# Side-chain swaps in a minibinder against ribonuclease P protein component

The target is the ribonuclease P protein component from Cytophagia.

Target sequence: MNYRLPKSERLHADKLIKELFNEGSSFFLYPFKVQFIVKKDQGSGTSEVLFSVSKKKIKKAVGRNFVKRRMREAYRLNKGLIPSTAPAMCIGLIYVSSDLMEFSEIETKIIMALKKLASIVSEN

Starting minibinder: QELNMTPNEAYERIEAIEDRAKKAGPEEKKKIREELEAFLEAFKRVKEKAGPEEEESVRYMEGLSREILAILAQ

Structure prediction before any mutation:
Amino acid sequence: MNYRLPKSERLHADKLIKELFNEGSSFFLYPFKVQFIVKKDQGSGTSEVLFSVSKKKIKKAVGRNFVKRRMREAYRLNKGLIPSTAPAMCIGLIYVSSDLMEFSEIETKIIMALKKLASIVSEN
Amino acid sequence: QELNMTPNEAYERIEAIEDRAKKAGPEEKKKIREELEAFLEAFKRVKEKAGPEEEESVRYMEGLSREILAILAQ
Repeated sequence: MNYRLPKSERLHADKLIKELFNEGSSFFLYPFKVQFIVKKDQGSGTSEVLFSVSKKKIKKAVGRNFVKRRMREAYRLNKGLIPSTAPAMCIGLIYVSSDLMEFSEIETKIIMALKKLASIVSEN
Repeated sequence: QELNMTPNEAYERIEAIEDRAKKAGPEEKKKIREELEAFLEAFKRVKEKAGPEEEESVRYMEGLSREILAILAQ
């Protein structure tokens, strides 16, 4: 299992980000709002992820960076929960809590979110 | 029509209500209180249908509704 999170797996293209939020689907699993869209015209290309922390809930940048680093680590360790046979996606993981959650709690919630994504996209 | 509101739709609605409450003057606060009351009535069904995976999401939205009420009382 590959636990790396290289730049090719990080969503940064403005066009793709707009498409994700304008045309994507979403679900809510506290503390995350999960936005996603399947990449259809690219075959089984690489999935790309965006990490965001609500500025209206966590006002200080140091707090937002604290949470964002833990989200990245949790995703990096657990992205294999989405089968390699699943179609590639653009994924937005948006933290909406005002709490600075510890890594173990963030990881538990990221695992739940990834399992739900795998369920949604792994239909035959 | 609130009978088939999903947890995601509930989150979207209560988040929007919170955003408006933070910016509201006195007359808008009265309207927002009415909207929150309607939301909470519909939200009873969301709570009744929630499975184990949604329990924390439901508790969060209940807490958020209490925060909004506090904002509206200021």

All structures and binding outcomes below are computational predictions, not measurements.

## Y11→F/Y60→R

The first step changes two binder tyrosines. Y11, in helix 1, lies against the target's F28 and V96, while Y60, in helix 3, rests on its F28 and Y30.

The binder with Y11→F/Y60→R is predicted to be a far weaker hit than the starting design, which remains the reference, the best design so far. No reliable binding arrangement emerges. Trading a ring for a flexible, positive side chain may suit this aromatic, lysine-flanked surface poorly, although the hydroxyl lost at position 11 could also matter.

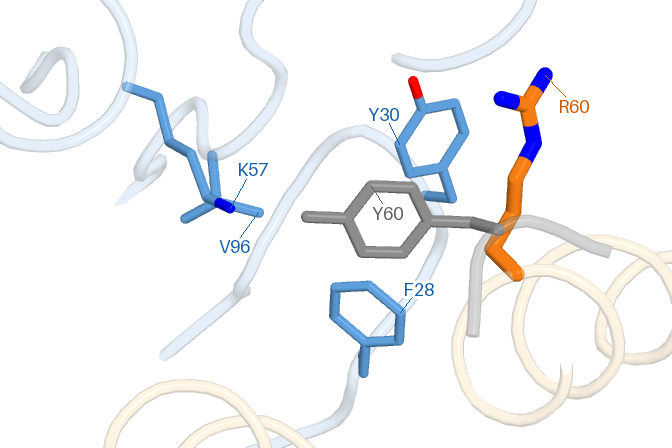
Y60→R beside target F28, Y30, K57 and V96, with the old side chain in gray, the new one in orange and target residues in blue. Each close-up shows one of several predicted models, with close polar atoms joined by dashes; some don't hold up in repeat predictions, and the text doesn't count them.

## P7→A/E56→D

Binder P7, in helix 1, has no lasting contact with the target. Binder E56, in helix 3, forms a salt bridge with target K109 but also lies near the like-charged E105.

With P7→A/E56→D, the modelled interaction is reinforced, and this design becomes the reference. D56 keeps the bridge without the close approach to E105, binder E53 now meets target M112, and A7 stays uninvolved. The shorter acid plausibly preserves attraction while easing repulsion, though the alanine may contribute indirectly.

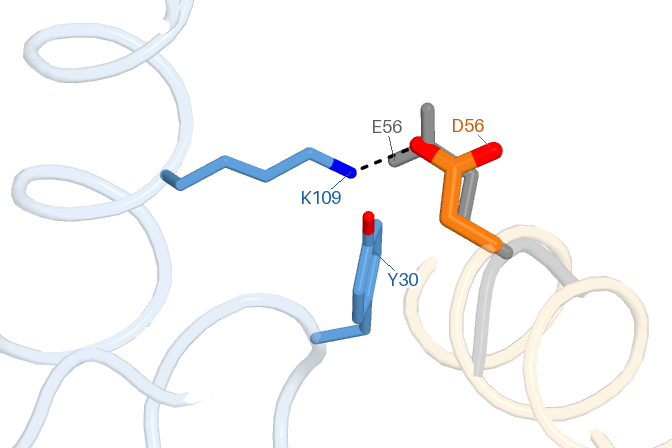
E56→D with target Y30 and K109.

## E15→Y/Y60→H

Binder E15, in helix 1, pairs with the target's loop residue K56. Binder Y60 covers target F28 and Y30 and, in the reference, also hydrogen-bonds to target K57.

Versus the reference, this variant is predicted to be much the weaker binder. Y15 gives up the salt bridge and joins binder E12 against F28, also touching V96. H60 retains only Y30, and binder S57 leaves F28. The new packing apparently cannot replace the lost charge pair and the hold of helix 3.

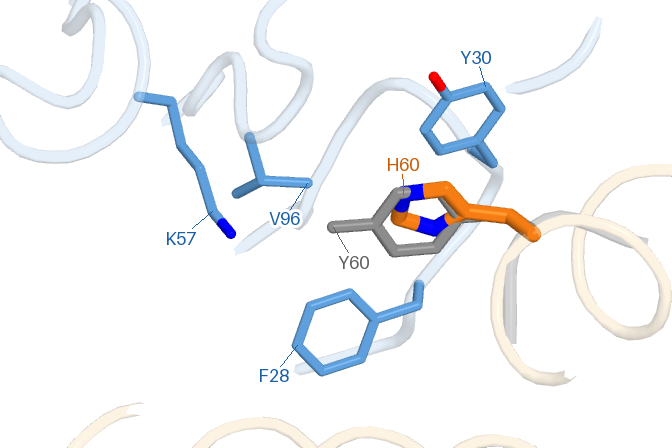
Y60→H with target F28, Y30, K57 and V96.

## Y11→V/D19→L

Both swaps lie in binder helix 1, where Y11 contacts target F28 and V96, and D19 makes a salt bridge with target K56.

This binder is a far weaker predicted hit than the reference, and its position on the target is uncertain. Valine offers less packing surface than tyrosine, and leucine cannot pair with lysine; either loss could contribute.

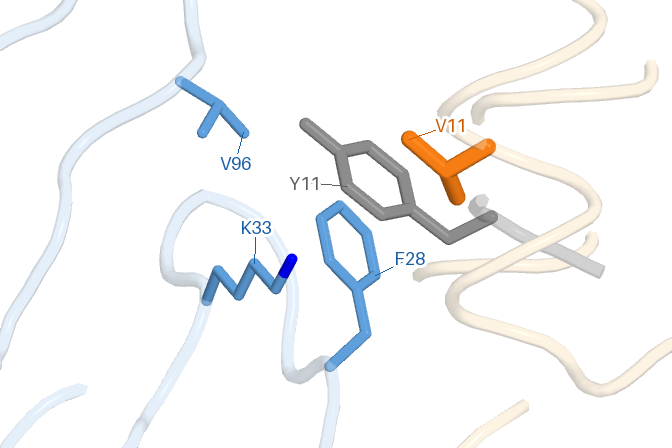
Y11→V with target F28, K33 and V96.

## Y11→V/E18→V

Valine again replaces the binder tyrosine that meets target F28 and V96. A second valine replaces E18, the helix 1 partner of target K57.

These swaps undermine the computed interaction. V11 reaches F28 but not V96, and V18 finds no stable partner. Binder E15 switches from target K56 to K33, binder D56 settles against Y30, and Y60 picks up V96. The interface seems to rearrange around the smaller side chain without fully compensating.

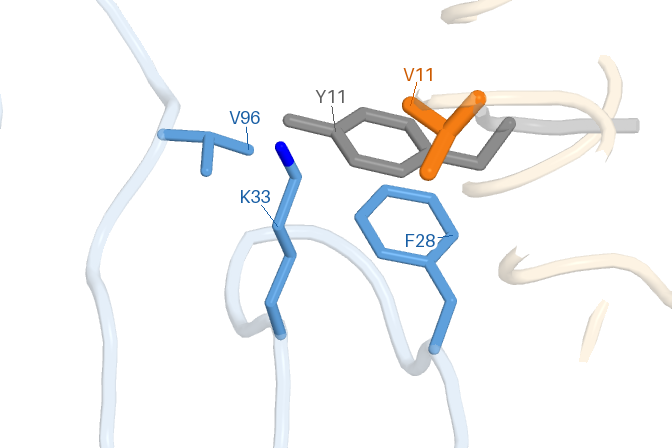
Y11→V near target F28, K33 and V96.

## E18→A/E54→G

Binder E18 bridges to target K57, whereas binder E54, in helix 3, has no regular contact with the target.

Versus the reference, the variant is expected to bind far more weakly. Neither new residue engages the target. The missing bridge is the only evident change and hardly explains so large a drop; glycine, which favors helices poorly, may also loosen helix 3.

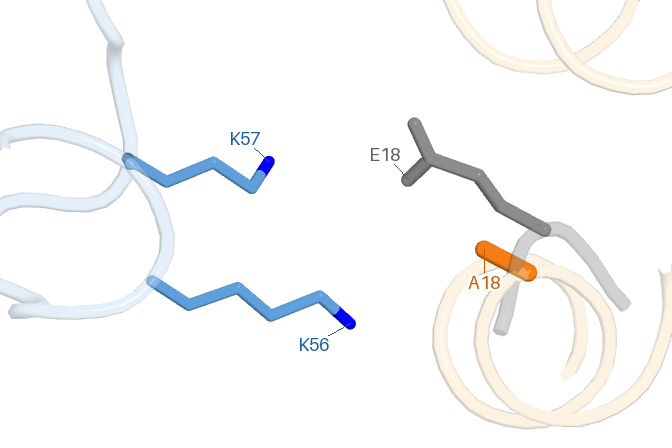
E18→A with target K56 and K57.

## A7→F/D19→Y

This step puts aromatic rings at two helix 1 positions: binder A7, which makes no persistent contact, and D19, which pairs with target K56.

The resulting binder is a weaker predicted hit than the reference. F7 only grazes target F28, and Y19 has no settled contact. Binder N8 loses target F27, and E15 loses K56. The added bulk probably disturbs existing contacts while burying little surface.

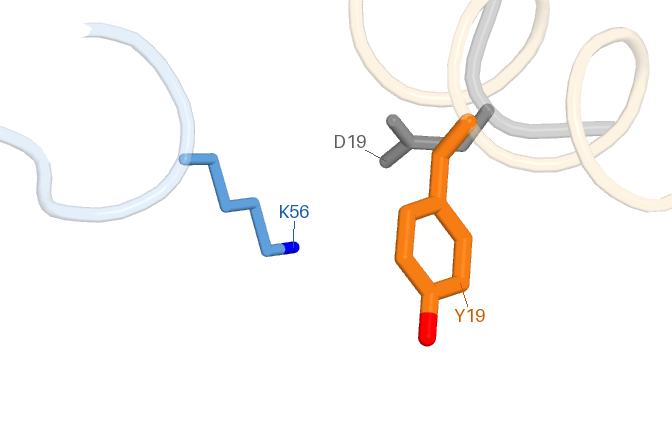
D19→Y with target K56.

## N8→H/D19→E

Binder N8, in helix 1, hydrogen-bonds to S26 and lies against F27, both in a target strand. Binder D19 bridges to target K56.

With both swaps, the predicted interaction is undermined. H8 keeps the hydrogen bond and packs against S26, F27 and K33, but E19 merely brushes K56, and binder E15 loses its bridge to that lysine. Keeping a charge thus need not keep its pairing, though the larger histidine may also shift the helix unfavorably.

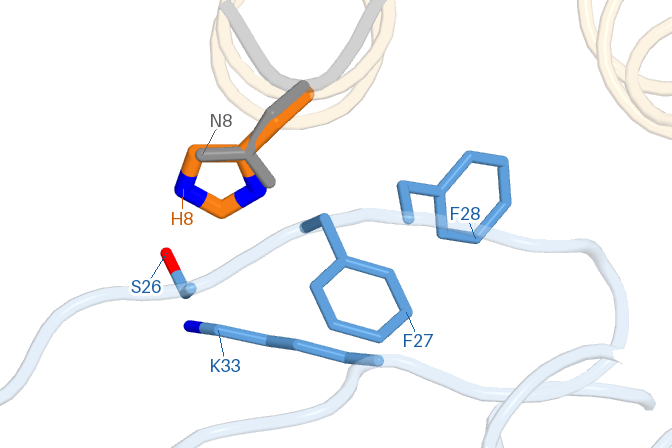
N8→H with target S26, F27, F28 and K33.

## D56→N/M61→I

In binder helix 3, D56 pairs with K109 on a target helix, and M61 lies against target F28.

Versus the reference, this variant is predicted to be the weaker binder. N56 only skims Y30 and K109, and I61 scarcely reaches F28, although binder N8 gains contact with that ring. Asparagine lacks the charge for a salt bridge and isoleucine lacks methionine's flexible reach, so both may contribute.

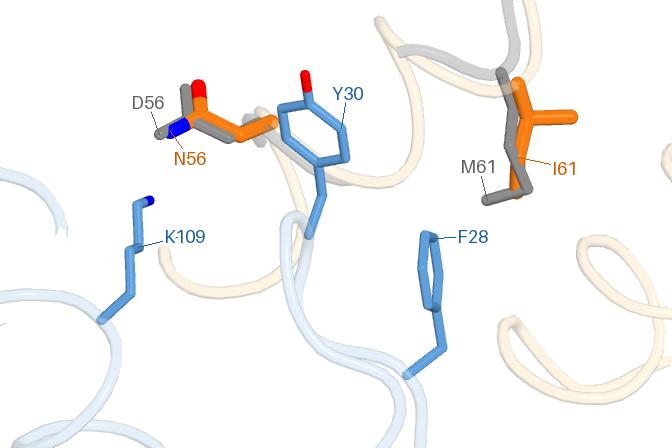
D56→N/M61→I with target F28, Y30 and K109.

## Y11→E/E15→Q

These swaps lie a turn apart in binder helix 1, where Y11 rests on target F28 and V96, and E15 pairs with target K56.

The binder carrying them is predicted to be a far weaker hit, with no dependable placement on the target. A carboxylate is probably ill suited to the hydrophobic surface of F28 and V96, while glutamine removes a charge that complemented the lysine loop.

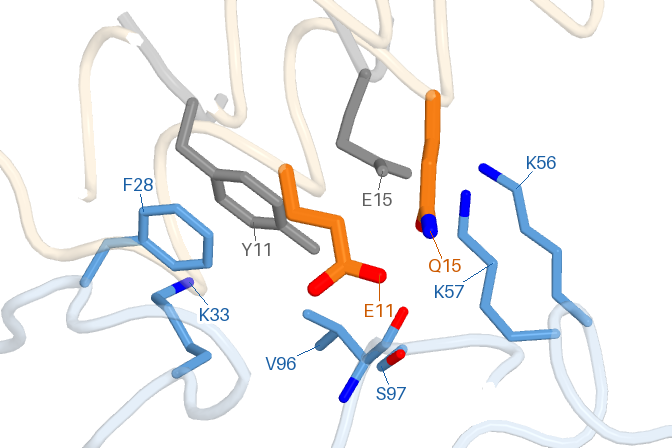
Y11→E/E15→Q laid onto the earlier design's pose, with target F28, K33, K56, K57, V96 and S97.

## E12→N/M61→S

Binder E12, in helix 1, forms a salt bridge with the target's strand residue K33. Binder M61 contacts target F28.

This pair of swaps undermines the modelled interaction. N12 and S61 retain only marginal contact with K33 and F28, respectively. Binder Y60 gains a hydrogen bond to the backbone of target V96, which apparently cannot offset the lost charge and hydrophobic surface.

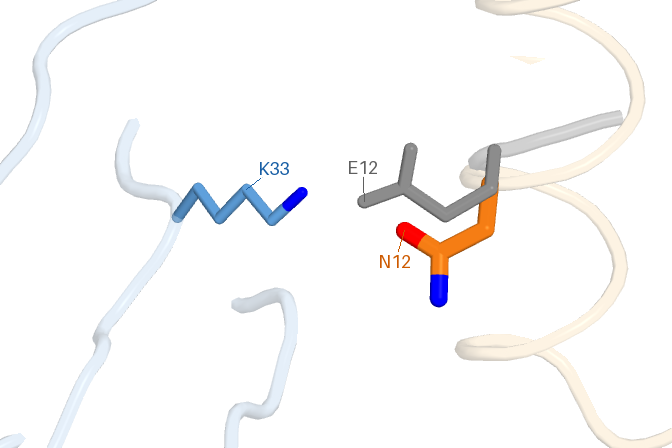
E12→N with target K33.

## D56→G/S57→T

Binder D56 bridges to target K109. Its neighbor S57 sits against target F28 and hydrogen-bonds to the backbone of Y30.

Versus the reference, the variant is expected to bind more weakly. T57 preserves the serine's contacts, and binder N8 adds packing on S26 and F28, but G56 has only glancing contact with Y30 and K109. As with asparagine at this position, the lost bridge is a likely cause, perhaps compounded by a more flexible helix.

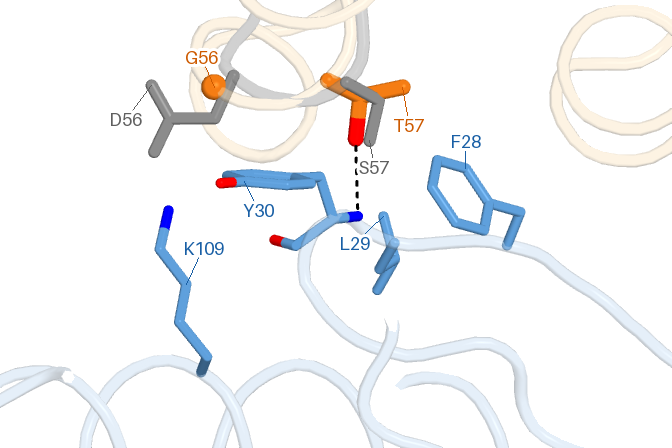
D56→G/S57→T with target F28, L29, Y30 and K109.

## E18→L/D19→S

These adjacent acids in binder helix 1 face the target's lysine loop, E18 pairing with K57 and D19 with K56.

The binder with E18→L/D19→S is a comparable predicted hit, and the reference is retained. L18 only brushes K57, S19 has no lasting contact, and binder E15 also loses K56. These bridges therefore seem dispensable, perhaps because water competes for exposed charges. Their loss alone is unlikely to explain the earlier declines involving positions 18 and 19.

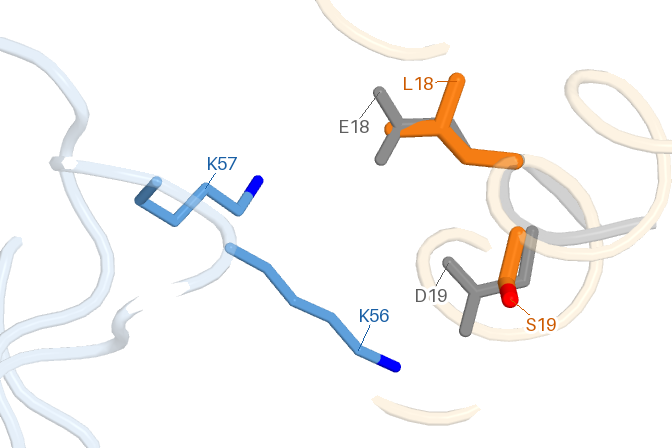
E18→L/D19→S with target K56 and K57.

## Y11→V/E15→D

Here the valine swap at binder Y11, which contacts target F28 and V96, accompanies a shortening of binder E15, the partner of target K56.

The computed interaction is severely undermined. V11 touches F28 and K33 but misses V96, while D15 pairs with K33 instead of K56. Every valine variant at position 11 has ranked below the reference, suggesting that a ring fills this space better, though each carried a second swap.

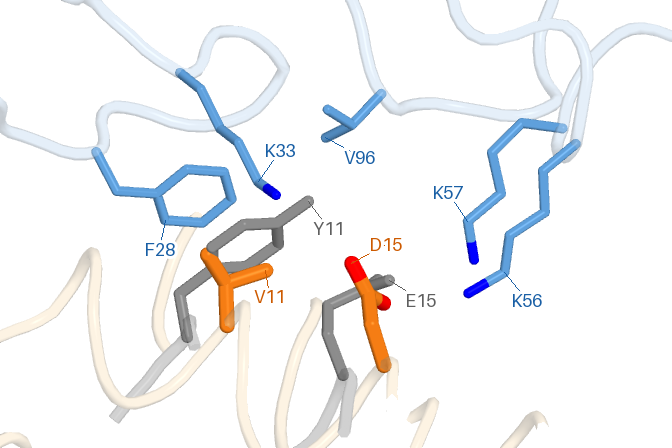
Y11→V/E15→D with target F28, K33, K56, K57 and V96.

## E9→D/E67→K

Neither binder E9, in helix 1, nor E67, in helix 3, makes sustained contact with the target.

Versus the reference, this variant is predicted to be the stronger binder, and both swaps are carried forward. D9 and K67 also stay clear of the target, and binder E53 loses its packing on M112. The contacts do not explain the gain.

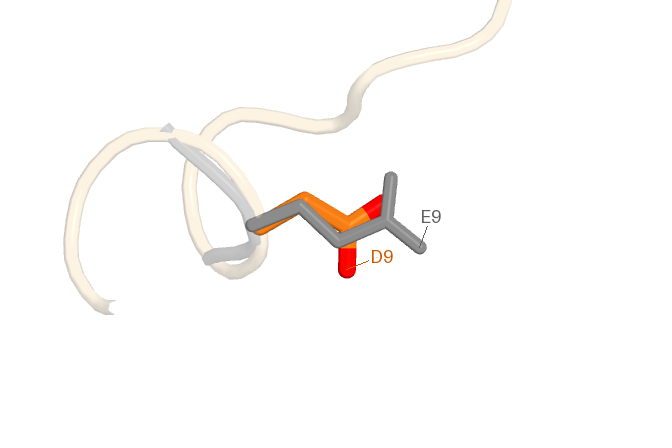
E9→D, with no target residue close enough to be drawn.

## Y11→H/E12→D

In the current reference, binder Y11 lies against target F28, K33 and V96, and binder E12 bridges to K33.

The binder with Y11→H/E12→D is a stronger predicted hit and becomes the reference. H11 keeps the packing and adds a hydrogen bond to K33, while D12 maintains the bridge. Binder N8 now hydrogen-bonds to K33 through both its side chain and its backbone. The smaller ring and shorter acid together appear to let a polar network close around this lysine.

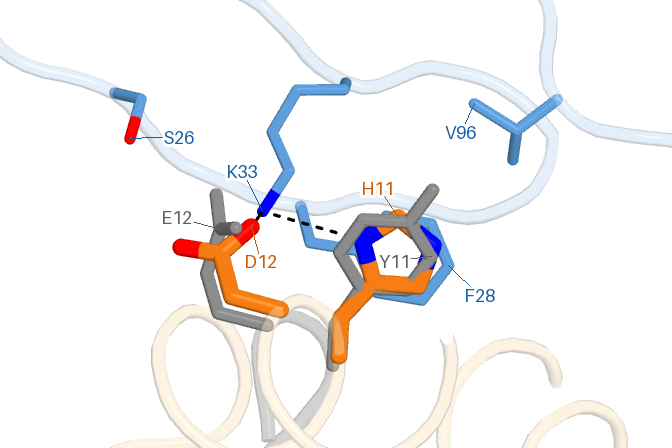
Y11→H/E12→D with target S26, F28, K33 and V96.

## H11→F/D12→E

Binder H11 packs against target F28, K33 and V96 and hydrogen-bonds to K33, which also pairs with binder D12.

With H11→F/D12→E, the predicted interaction is undermined. F11 preserves the packing and E12 the salt bridge, but the hydrogen bonds to K33 from position 11 and N8 disappear. This supports a role for the polar network, without separating histidine's contribution from aspartate's.

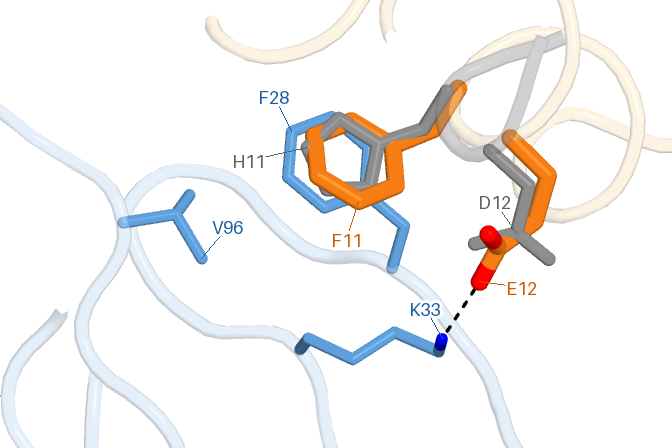
H11→F/D12→E with target F28, K33 and V96.

## N8→S/E53→Y

Binder N8 lies along target S26, F27 and F28, hydrogen-bonding to S26, K33 and the backbone of S26 and F28. Binder E53, in helix 3, only grazes target L29 and M112.

Versus the reference, the variant is expected to be the weaker binder and is set aside. Y53 packs against L29 and M112, binder E54 gains a bridge to target K116, and binder S57 bonds to the backbone of F28. However, S8 keeps only a hydrogen bond to S26 and packing on S26 and F27. Losing the amide's network probably outweighs the gains along helix 3.

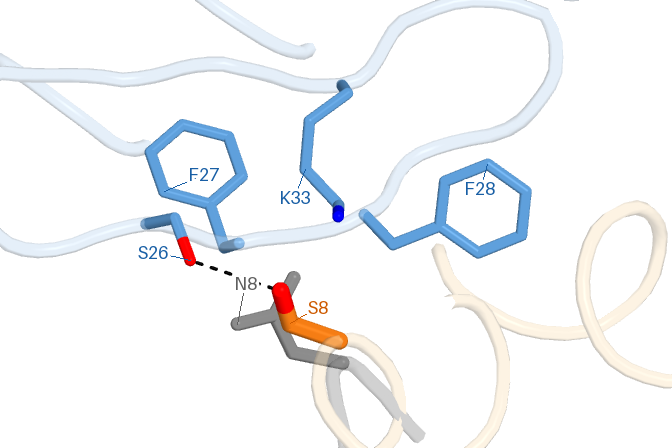
N8→S with target S26, F27, F28 and K33.

## The resulting design

The best design overall carries P7→A/E9→D/Y11→H/E12→D/E56→D/E67→K. It is predicted to bind far better than the starting design, with a confidently modelled interface.

Final sequence: QELNMTANDAHDRIEAIEDRAKKAGPEEKKKIREELEAFLEAFKRVKEKAGPEEEDSVRYMEGLSRKILAILAQ

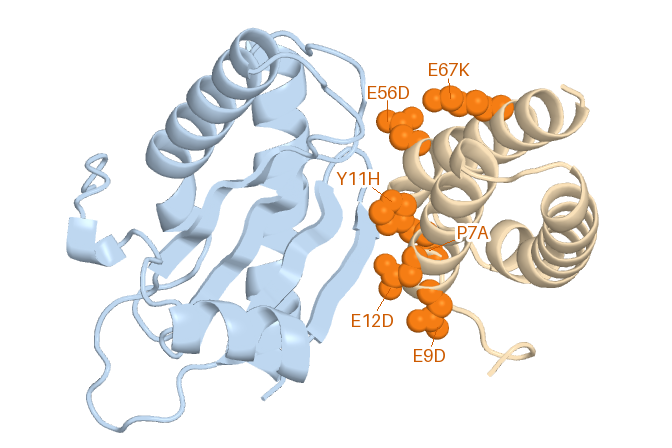
The whole final complex, with the target in pale blue, the binder in pale orange and side chains that differ from the start as orange spheres.

## What the target wants from a binder

Because every step combines swaps, preferences at single positions remain inferences. The predictions favor a binder that surrounds target F28 and satisfies nearby K33. In helix 1, this means an amide at position 8 to bond with the strand backbone, a small polar ring such as histidine at 11, and a short acid at 12.

In helix 3, they favor tyrosine at 60, spanning target F28 and Y30, with methionine at 61 and a small hydroxyl-bearing residue at 57. Aspartate at binder position 56 reaches target K109 while staying away from E105. Binder E15, facing target K56 and K57, is worth keeping, since every variant replacing it fares far worse in prediction, whereas the acids at 18 and 19 appear less essential.

The predictions disfavor valine or an acid at binder position 11, arginine or histidine at 60, neutral residues at 12 or 56, and shorter side chains at 61. They also caution against glycine in helix 3 and against gaining peripheral packing at the expense of the hydrogen bonds around target K33.